Designing an antibody Fv against mercuric reductase

The target is mercuric reductase from Pseudomonadota, possibly a single domain of it: MKTTTFKIEGMNCDACANTIRKLVEKEPGVRMAEVSFDERSARVLYDPQSIEEERLVDTIQKPGFRVVARG

The starting Fv, numbered sequentially along each chain, is: VH: EVQLVESGGGLVQPGGSLKLSCAASGFTSNSKRMNWVRQAPGKGLEWVARIVRMLGLPDTYYADSVKDRFTISRDDSKNTAYLQMNNLKTEDTAVYYCARGLVGGGIPFEYWGQGTLVTVSS VL: QTVVTQEPSLTVSPGGTVTLTCGSSTGAVTTDDNANWVQQKPGQAPRGLIGSTNKKASGTPARFSGSLLGGKAALTLSGVQPEDEAEYYCLLRVSSLWVFGGGTKLTVL

Co-folded model of the target and the binder:
Amino acid sequence: MKTTTFKIEGMNCDACANTIRKLVEKEPGVRMAEVSFDERSARVLYDPQSIEEERLVDTIQKPGFRVVARG
Amino acid sequence: EVQLVESGGGLVQPGGSLKLSCAASGFTSNSKRMNWVRQAPGKGLEWVARIVRMLGLPDTYYADSVKDRFTISRDDSKNTAYLQMNNLKTEDTAVYYCARGLVGGGIPFEYWGQGTLVTVSS
Amino acid sequence: QTVVTQEPSLTVSPGGTVTLTCGSSTGAVTTDDNANWVQQKPGQAPRGLIGSTNKKASGTPARFSGSLLGGKAALTLSGVQPEDEAEYYCLLRVSSLWVFGGGTKLTVL
């Protein structure tokens, strides 16, 4: 299991955080996620053999958010 | 009534160490996020450090002026954050505040303690 | 290295309107810069007024509002009261760090 924190632009409302969490947690290989509006970031716990970090970026960006850093 | 209380300030010589505490009480929701901010006598506010806990894992961030000398930590069982300050310099002399907001509130500097004075002087 | 710039001082009459600004050395301030406003009265601890550009803290009087104006964050006070005499700091989120402006001393005369 691996964790990655994504820094996200465009998260301008409290509801955005829940939207991102739901989309990310639906991905096969994701165990759980926490998304913080206060930090404009998401931390994702996932199996790196089941899903790639780039797939998580694509999932976050699809509704219009931007991933500007990760770590 | 929400309350933040800093403690551990005092007089220390350059090169010395101090550990500050910030105890939180009266909040209706738990937050694993806290900031330290300092104010030198007669000067403005300067952000010092932040701890963020997500998925049970802490991330810590520091201003360049204190990086590698200061360490922020948290004891969740006591709802208390700490600032370990090593290799103190005269320019670290300030009132140190802790500040936080409510979970999901979007106002991370909403609540402040009354501050604790750190004086670094020979 | 980002510098956050505020007017050093402003004066307003009771009942008047004043706007404090908060600029960034790196470019126009947007909602992603997460502007916050903090009030500090003489001899007191600071208190948060506004976060996330325009979101009011629960104790923030209705006469305070936050916005973006002309590429800067702005704090507008409408119907200023004598008790609003204070120093006002803005702070912006820069990457993973926070940066305070130098503060604006608001005098109510």

All structures and outcomes described here are computed predictions, plausible but not verified by measurement.

Does light-chain K55->R/R93->L turn the starting design into a better or a worse binder? Neither; it is predicted to stay comparable, so the start remains the baseline. Light-chain R55 keeps the lysine's salt bridge to target D14. In CDR-L3, leucine gives up a salt bridge to target E39 but also removes a positive charge from beside target K7, and these effects may offset each other.

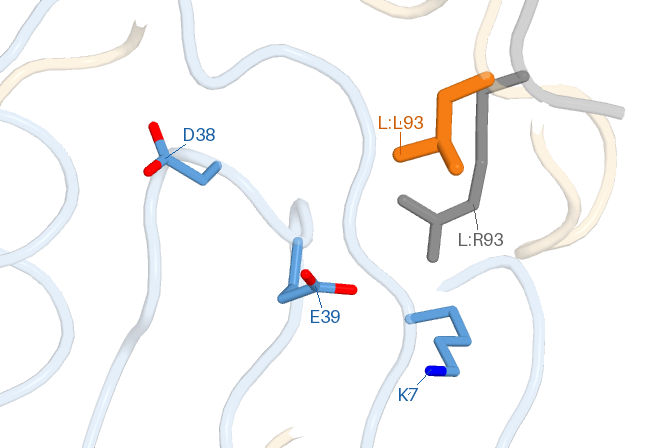
Light-chain R93->L is shown with target K7, D38 and E39, with the old side chain gray, the new one orange and the target's residues blue. Dashes in these pictures mark polar contacts in a single prediction; the text counts only contacts that most of the models share.

Does heavy-chain V52->Y/L57->D hurt or help binding? It hurts predicted binding badly. In the baseline's CDR-H2, V52 rests against target E39, while L57 touches target T3 and makes a backbone hydrogen bond with target R43. The mutant cannot be placed reliably on the target. Tyrosine may be too bulky or aspartate too polar, but the two changes cannot be separated.

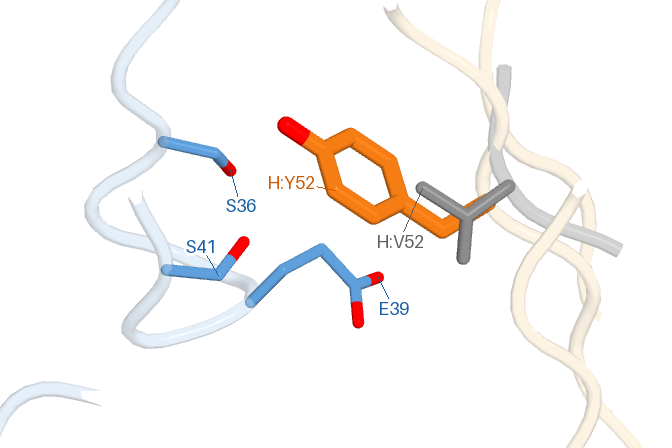
Heavy-chain V52->Y is shown with target S36, E39 and S41.

Does heavy-chain R33->L make the binder stick better? Yes, predicted binding improves greatly, and this mutant becomes the baseline. The CDR-H1 arginine forms a salt bridge with target E34 and a hydrogen bond with target S36, whereas leucine lies against target E39. Elsewhere, heavy-chain G105 gains a backbone hydrogen bond to target D38 and light-chain K55 meets target F37, while light-chain T31 loses its bond to target N12. The smaller, neutral side chain may let the surrounding loops settle better, outweighing the lost polar contacts.

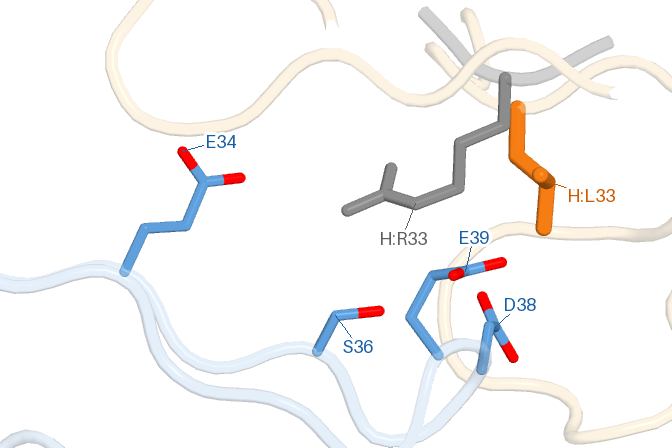
Heavy-chain R33->L is shown with target E34, S36, D38 and E39.

How does heavy-chain D59->W/light-chain R93->K change affinity? The prediction is a steep drop. Tryptophan lies against target T5 and R43, but gives up the aspartate's salt bridge to R43. Since the light-chain lysine preserves the bridge to target E39, suspicion falls on the lost CDR-H2 charge, although that change is not tested alone.

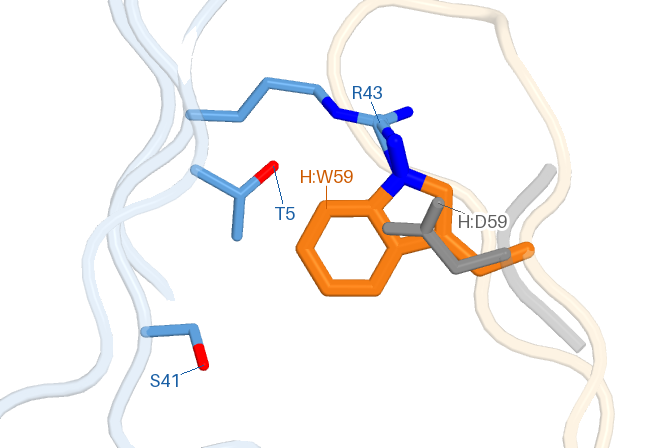
Heavy-chain D59->W is shown with target T5, S41 and R43.

Is the binder better or worse with heavy-chain R50->N/L57->M? It is predicted to be far worse. In the baseline, heavy-chain R50 both presses against target E39 and pairs with its charge, and heavy-chain L57 has a backbone hydrogen bond to target R43. No dependable bound structure emerges for the mutant. Methionine is a mild replacement for leucine, so the short, uncharged asparagine seems the likelier cause.

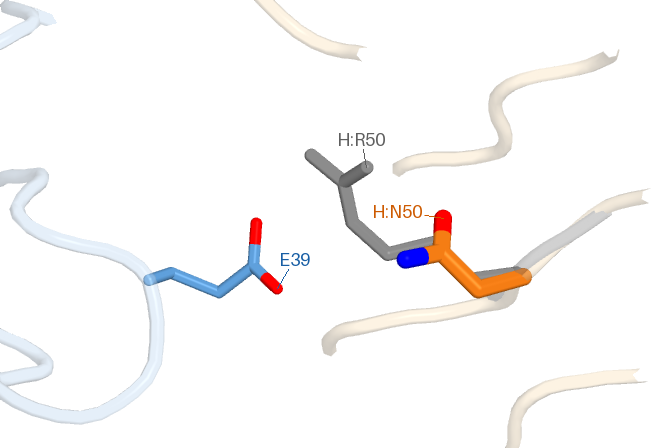
Heavy-chain R50->N is laid onto the baseline's pose beside target E39.

Would you say heavy-chain G105->R hurts or helps? It helps predicted binding and is carried into the baseline. This CDR-H3 position makes a backbone hydrogen bond to target D38 as either glycine or arginine, so the contacts do not explain the gain. A positive charge near an acidic patch may add some longer-range attraction.

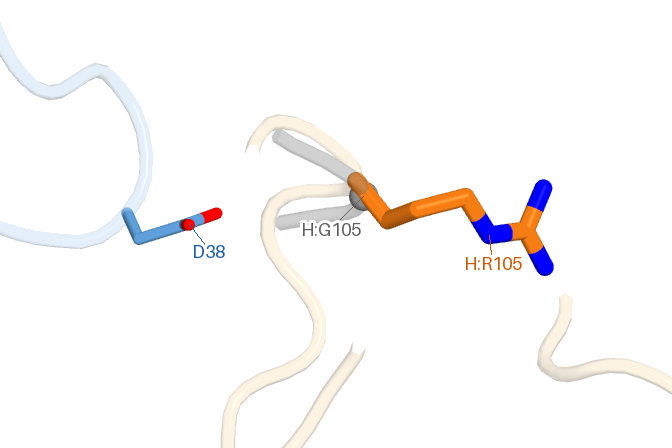
Heavy-chain G105->R is shown with target D38.

Will heavy-chain R50->L tighten the binder's hold? No, modelled binding becomes much worse, and the mutant finds no convincing position on the target. Leucine offers a hydrophobic surface but cannot reproduce the arginine's salt bridge to target E39. Because this change comes alone, it points to a need for arginine's reach, its charge or both.

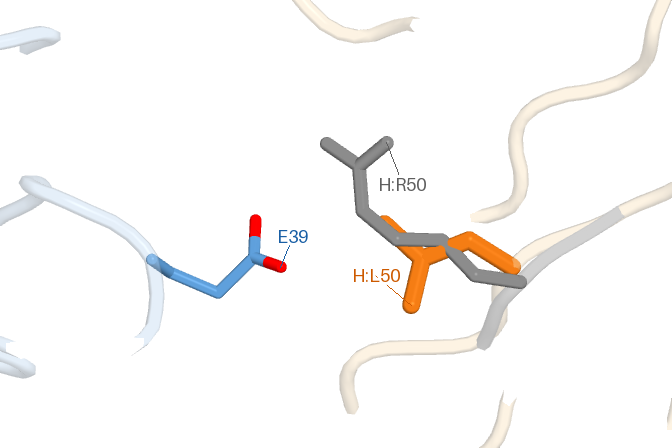
Heavy-chain R50->L is laid onto the baseline's pose beside target E39.

What does heavy-chain V52->T do to affinity? It is expected to leave it about unchanged, and the baseline keeps valine. Threonine has nearly the same branched shape and sits against target E39 just as valine does. Nearby, heavy-chain L57 gains packing with target R43, while heavy-chain R50 loses its packing with target E39. A hydroxyl appears tolerable here when the size is preserved.

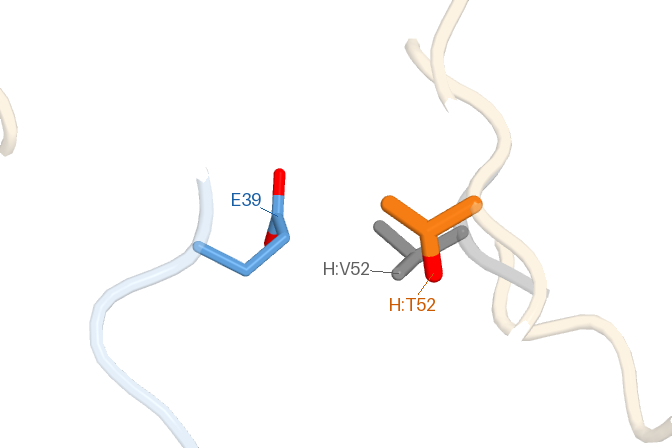
Heavy-chain V52->T is shown with target E39.

Does heavy-chain G106->S give a better or a worse binder? A far worse one, by prediction. The glycine makes a backbone hydrogen bond to target D38, whereas serine bonds to target D14 and touches target F37. Heavy-chain G104 and R105 also lose their backbone bonds to D38. Glycine probably permits a CDR-H3 shape that cradles this aspartate, and the new contacts seem a poor exchange.

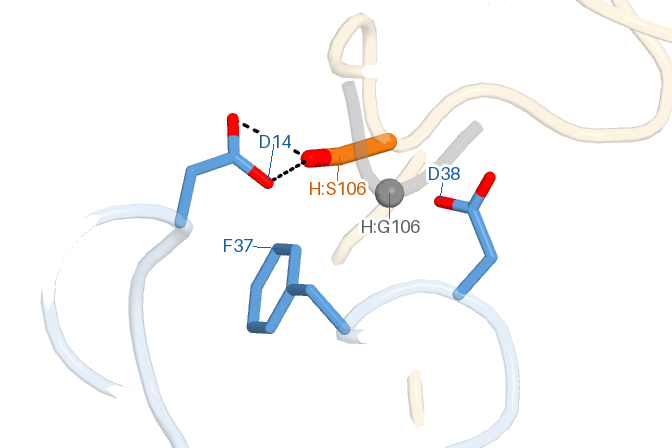
Heavy-chain G106->S is shown with target D14, F37 and D38.

Is binding hurt or helped by heavy-chain L57->F? Neither, as modelled, so leucine stays. Phenylalanine keeps the contact with target T3 and leans on target R43, but the backbone hydrogen bond to R43 disappears. There seems to be room for a ring, with no net reward for it.

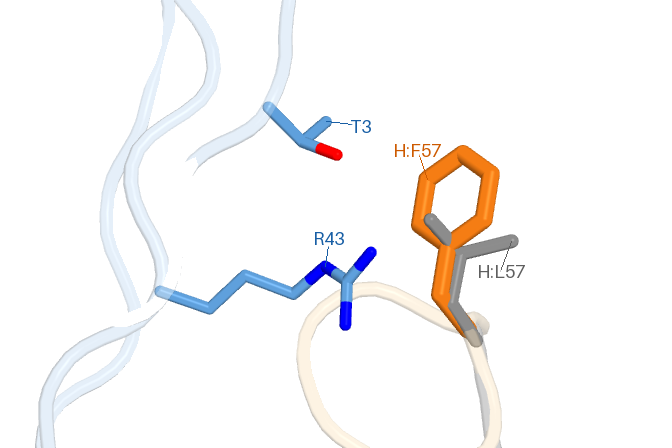
Heavy-chain L57->F is shown with target T3 and R43.

Does light-chain T31->L make the binder stick better? No, predicted binding stays roughly where it is, and the change is not kept. The CDR-L1 threonine only grazes target R40, while leucine settles against target N12. Meanwhile, target K7 loses its hydrogen bond with light-chain S96 and has the like charge of light-chain R93 close by, which may cancel any benefit.

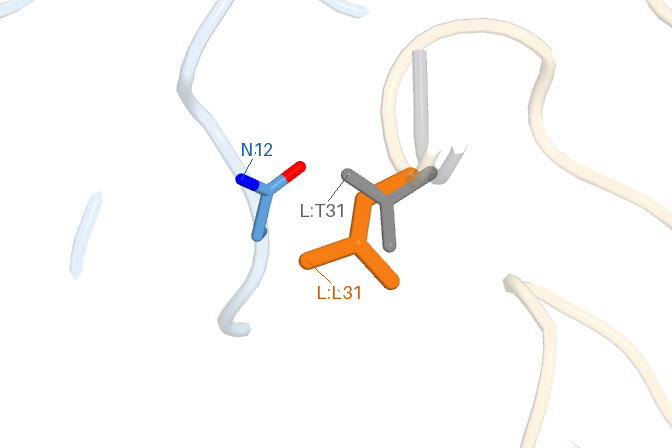
Light-chain T31->L is shown with target N12.

How does affinity respond to heavy-chain V103->Y/light-chain R93->H? It is predicted to hold about level, so the baseline stands. In CDR-H3, valine hardly reaches target D38, whereas tyrosine forms a hydrogen bond with target E34. The light-chain histidine loses the salt bridge to target E39, and target K7 switches hydrogen-bond partners from light-chain S96 to heavy-chain Y61. These gains and losses may balance, or each may matter little.

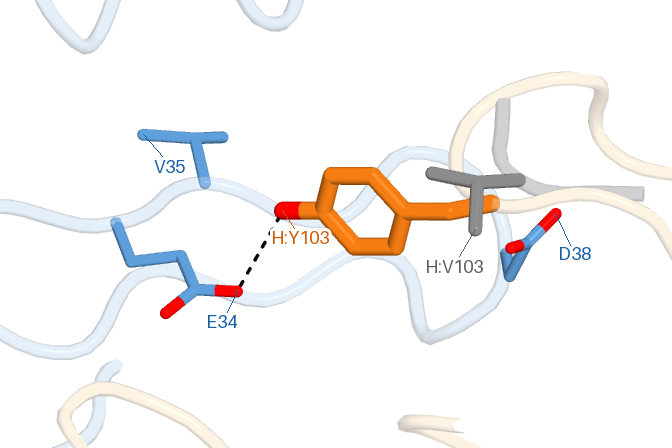
Heavy-chain V103->Y is shown with target E34, V35 and D38.

Would heavy-chain M54->H/light-chain S52->I make this a better or a worse binder? A much worse one in the prediction, with no trustworthy bound arrangement. In the baseline, heavy-chain M54 nestles among target strand residues E34, V35, S36, A42 and R43, while light-chain S52 touches target F37 and hydrogen-bonds to target R40. Rigid, polar histidine may fit poorly where flexible methionine lies, and isoleucine lacks serine's hydroxyl. Either change could be responsible.

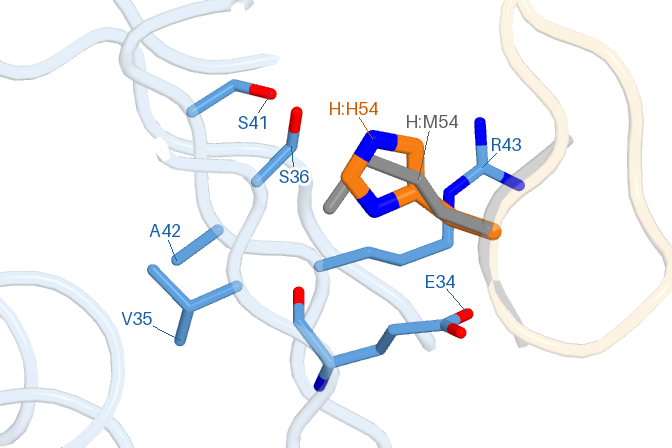
Heavy-chain M54->H is shown with target E34, V35, S36, S41, A42 and R43.

Does heavy-chain R53->L/light-chain S96->D hurt or help? It helps computed binding, and both changes join the baseline. In CDR-L3, aspartate turns serine's hydrogen bond with target K7 into a salt bridge. Heavy-chain position 53 only brushes target E34 before and after, though nearby heavy-chain L57 gains packing against target R43. The new charge pair is an appealing explanation, but neither change is tested separately.

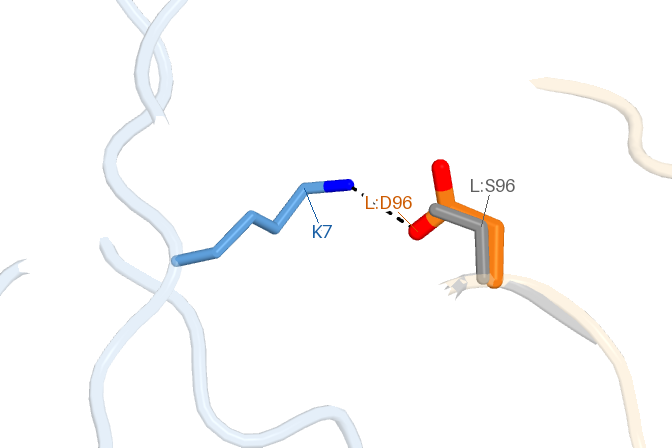
Light-chain S96->D is shown with target K7.

Can heavy-chain R50->N on its own make the binder stick better? No, predicted binding is far worse. Asparagine keeps no stable contact with the target, giving up both the packing and the salt bridge with target E39. Heavy-chain L33 comes against E39 but evidently cannot compensate. This change could therefore account for the earlier loss when it is paired with heavy-chain L57->M.

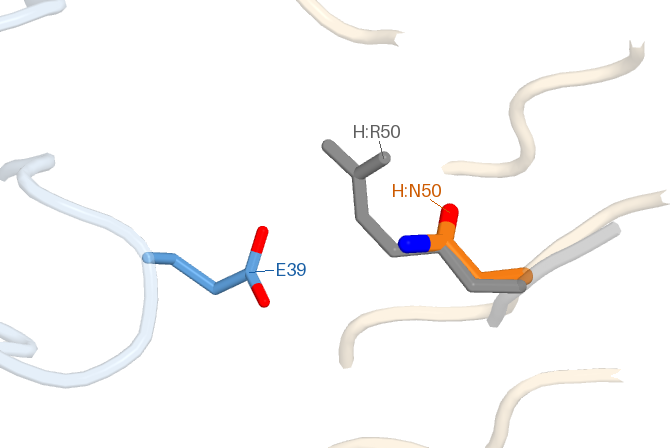
Heavy-chain R50->N is shown with target E39.

The best design overall carries heavy-chain R33->L/R53->L/G105->R and light-chain S96->D, and is predicted to bind far better than the start. Its sequence is: VH: EVQLVESGGGLVQPGGSLKLSCAASGFTSNSKLMNWVRQAPGKGLEWVARIVLMLGLPDTYYADSVKDRFTISRDDSKNTAYLQMNNLKTEDTAVYYCARGLVGRGIPFEYWGQGTLVTVSS VL: QTVVTQEPSLTVSPGGTVTLTCGSSTGAVTTDDNANWVQQKPGQAPRGLIGSTNKKASGTPARFSGSLLGGKAALTLSGVQPEDEAEYYCLLRVSDLWVFGGGTKLTVL

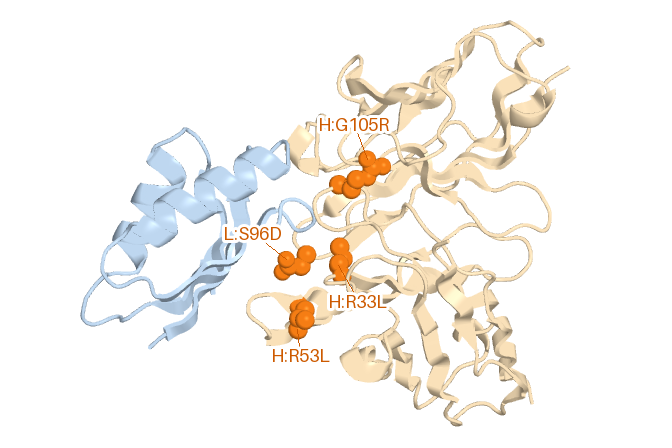
The whole final complex shows the target in pale blue and the binder in pale orange, with side chains that differ from the start as orange spheres.

Against this target, the predictions favor a binder that grips the D38 and E39 loop and covers the neighboring strands. Target E39 wants the long, positive arginine at heavy-chain 50, with a compact valine or threonine at heavy-chain 52. Target D38 wants the backbone of heavy-chain 104 to 106, with glycine at 106 and preferably arginine at 105. Hydrophobic heavy-chain M54 and L55 cover the strands, and leucine does much better than arginine at heavy-chain 33. Aspartates at heavy-chain 59 and light-chain 96 complement target R43 and K7, though their support comes from paired changes.

The predictions argue most clearly against replacing heavy-chain R50 with a shorter neutral residue or adding a side chain at heavy-chain G106. Paired changes also suggest caution with rings at heavy-chain 52, 54 and 59, and with losing the hydroxyl at light-chain 52. Light-chain 31 and 93 appear more forgiving, and heavy-chain 57 accepts phenylalanine. An added contact alone does not ensure better predicted binding, so judge each one by what it displaces.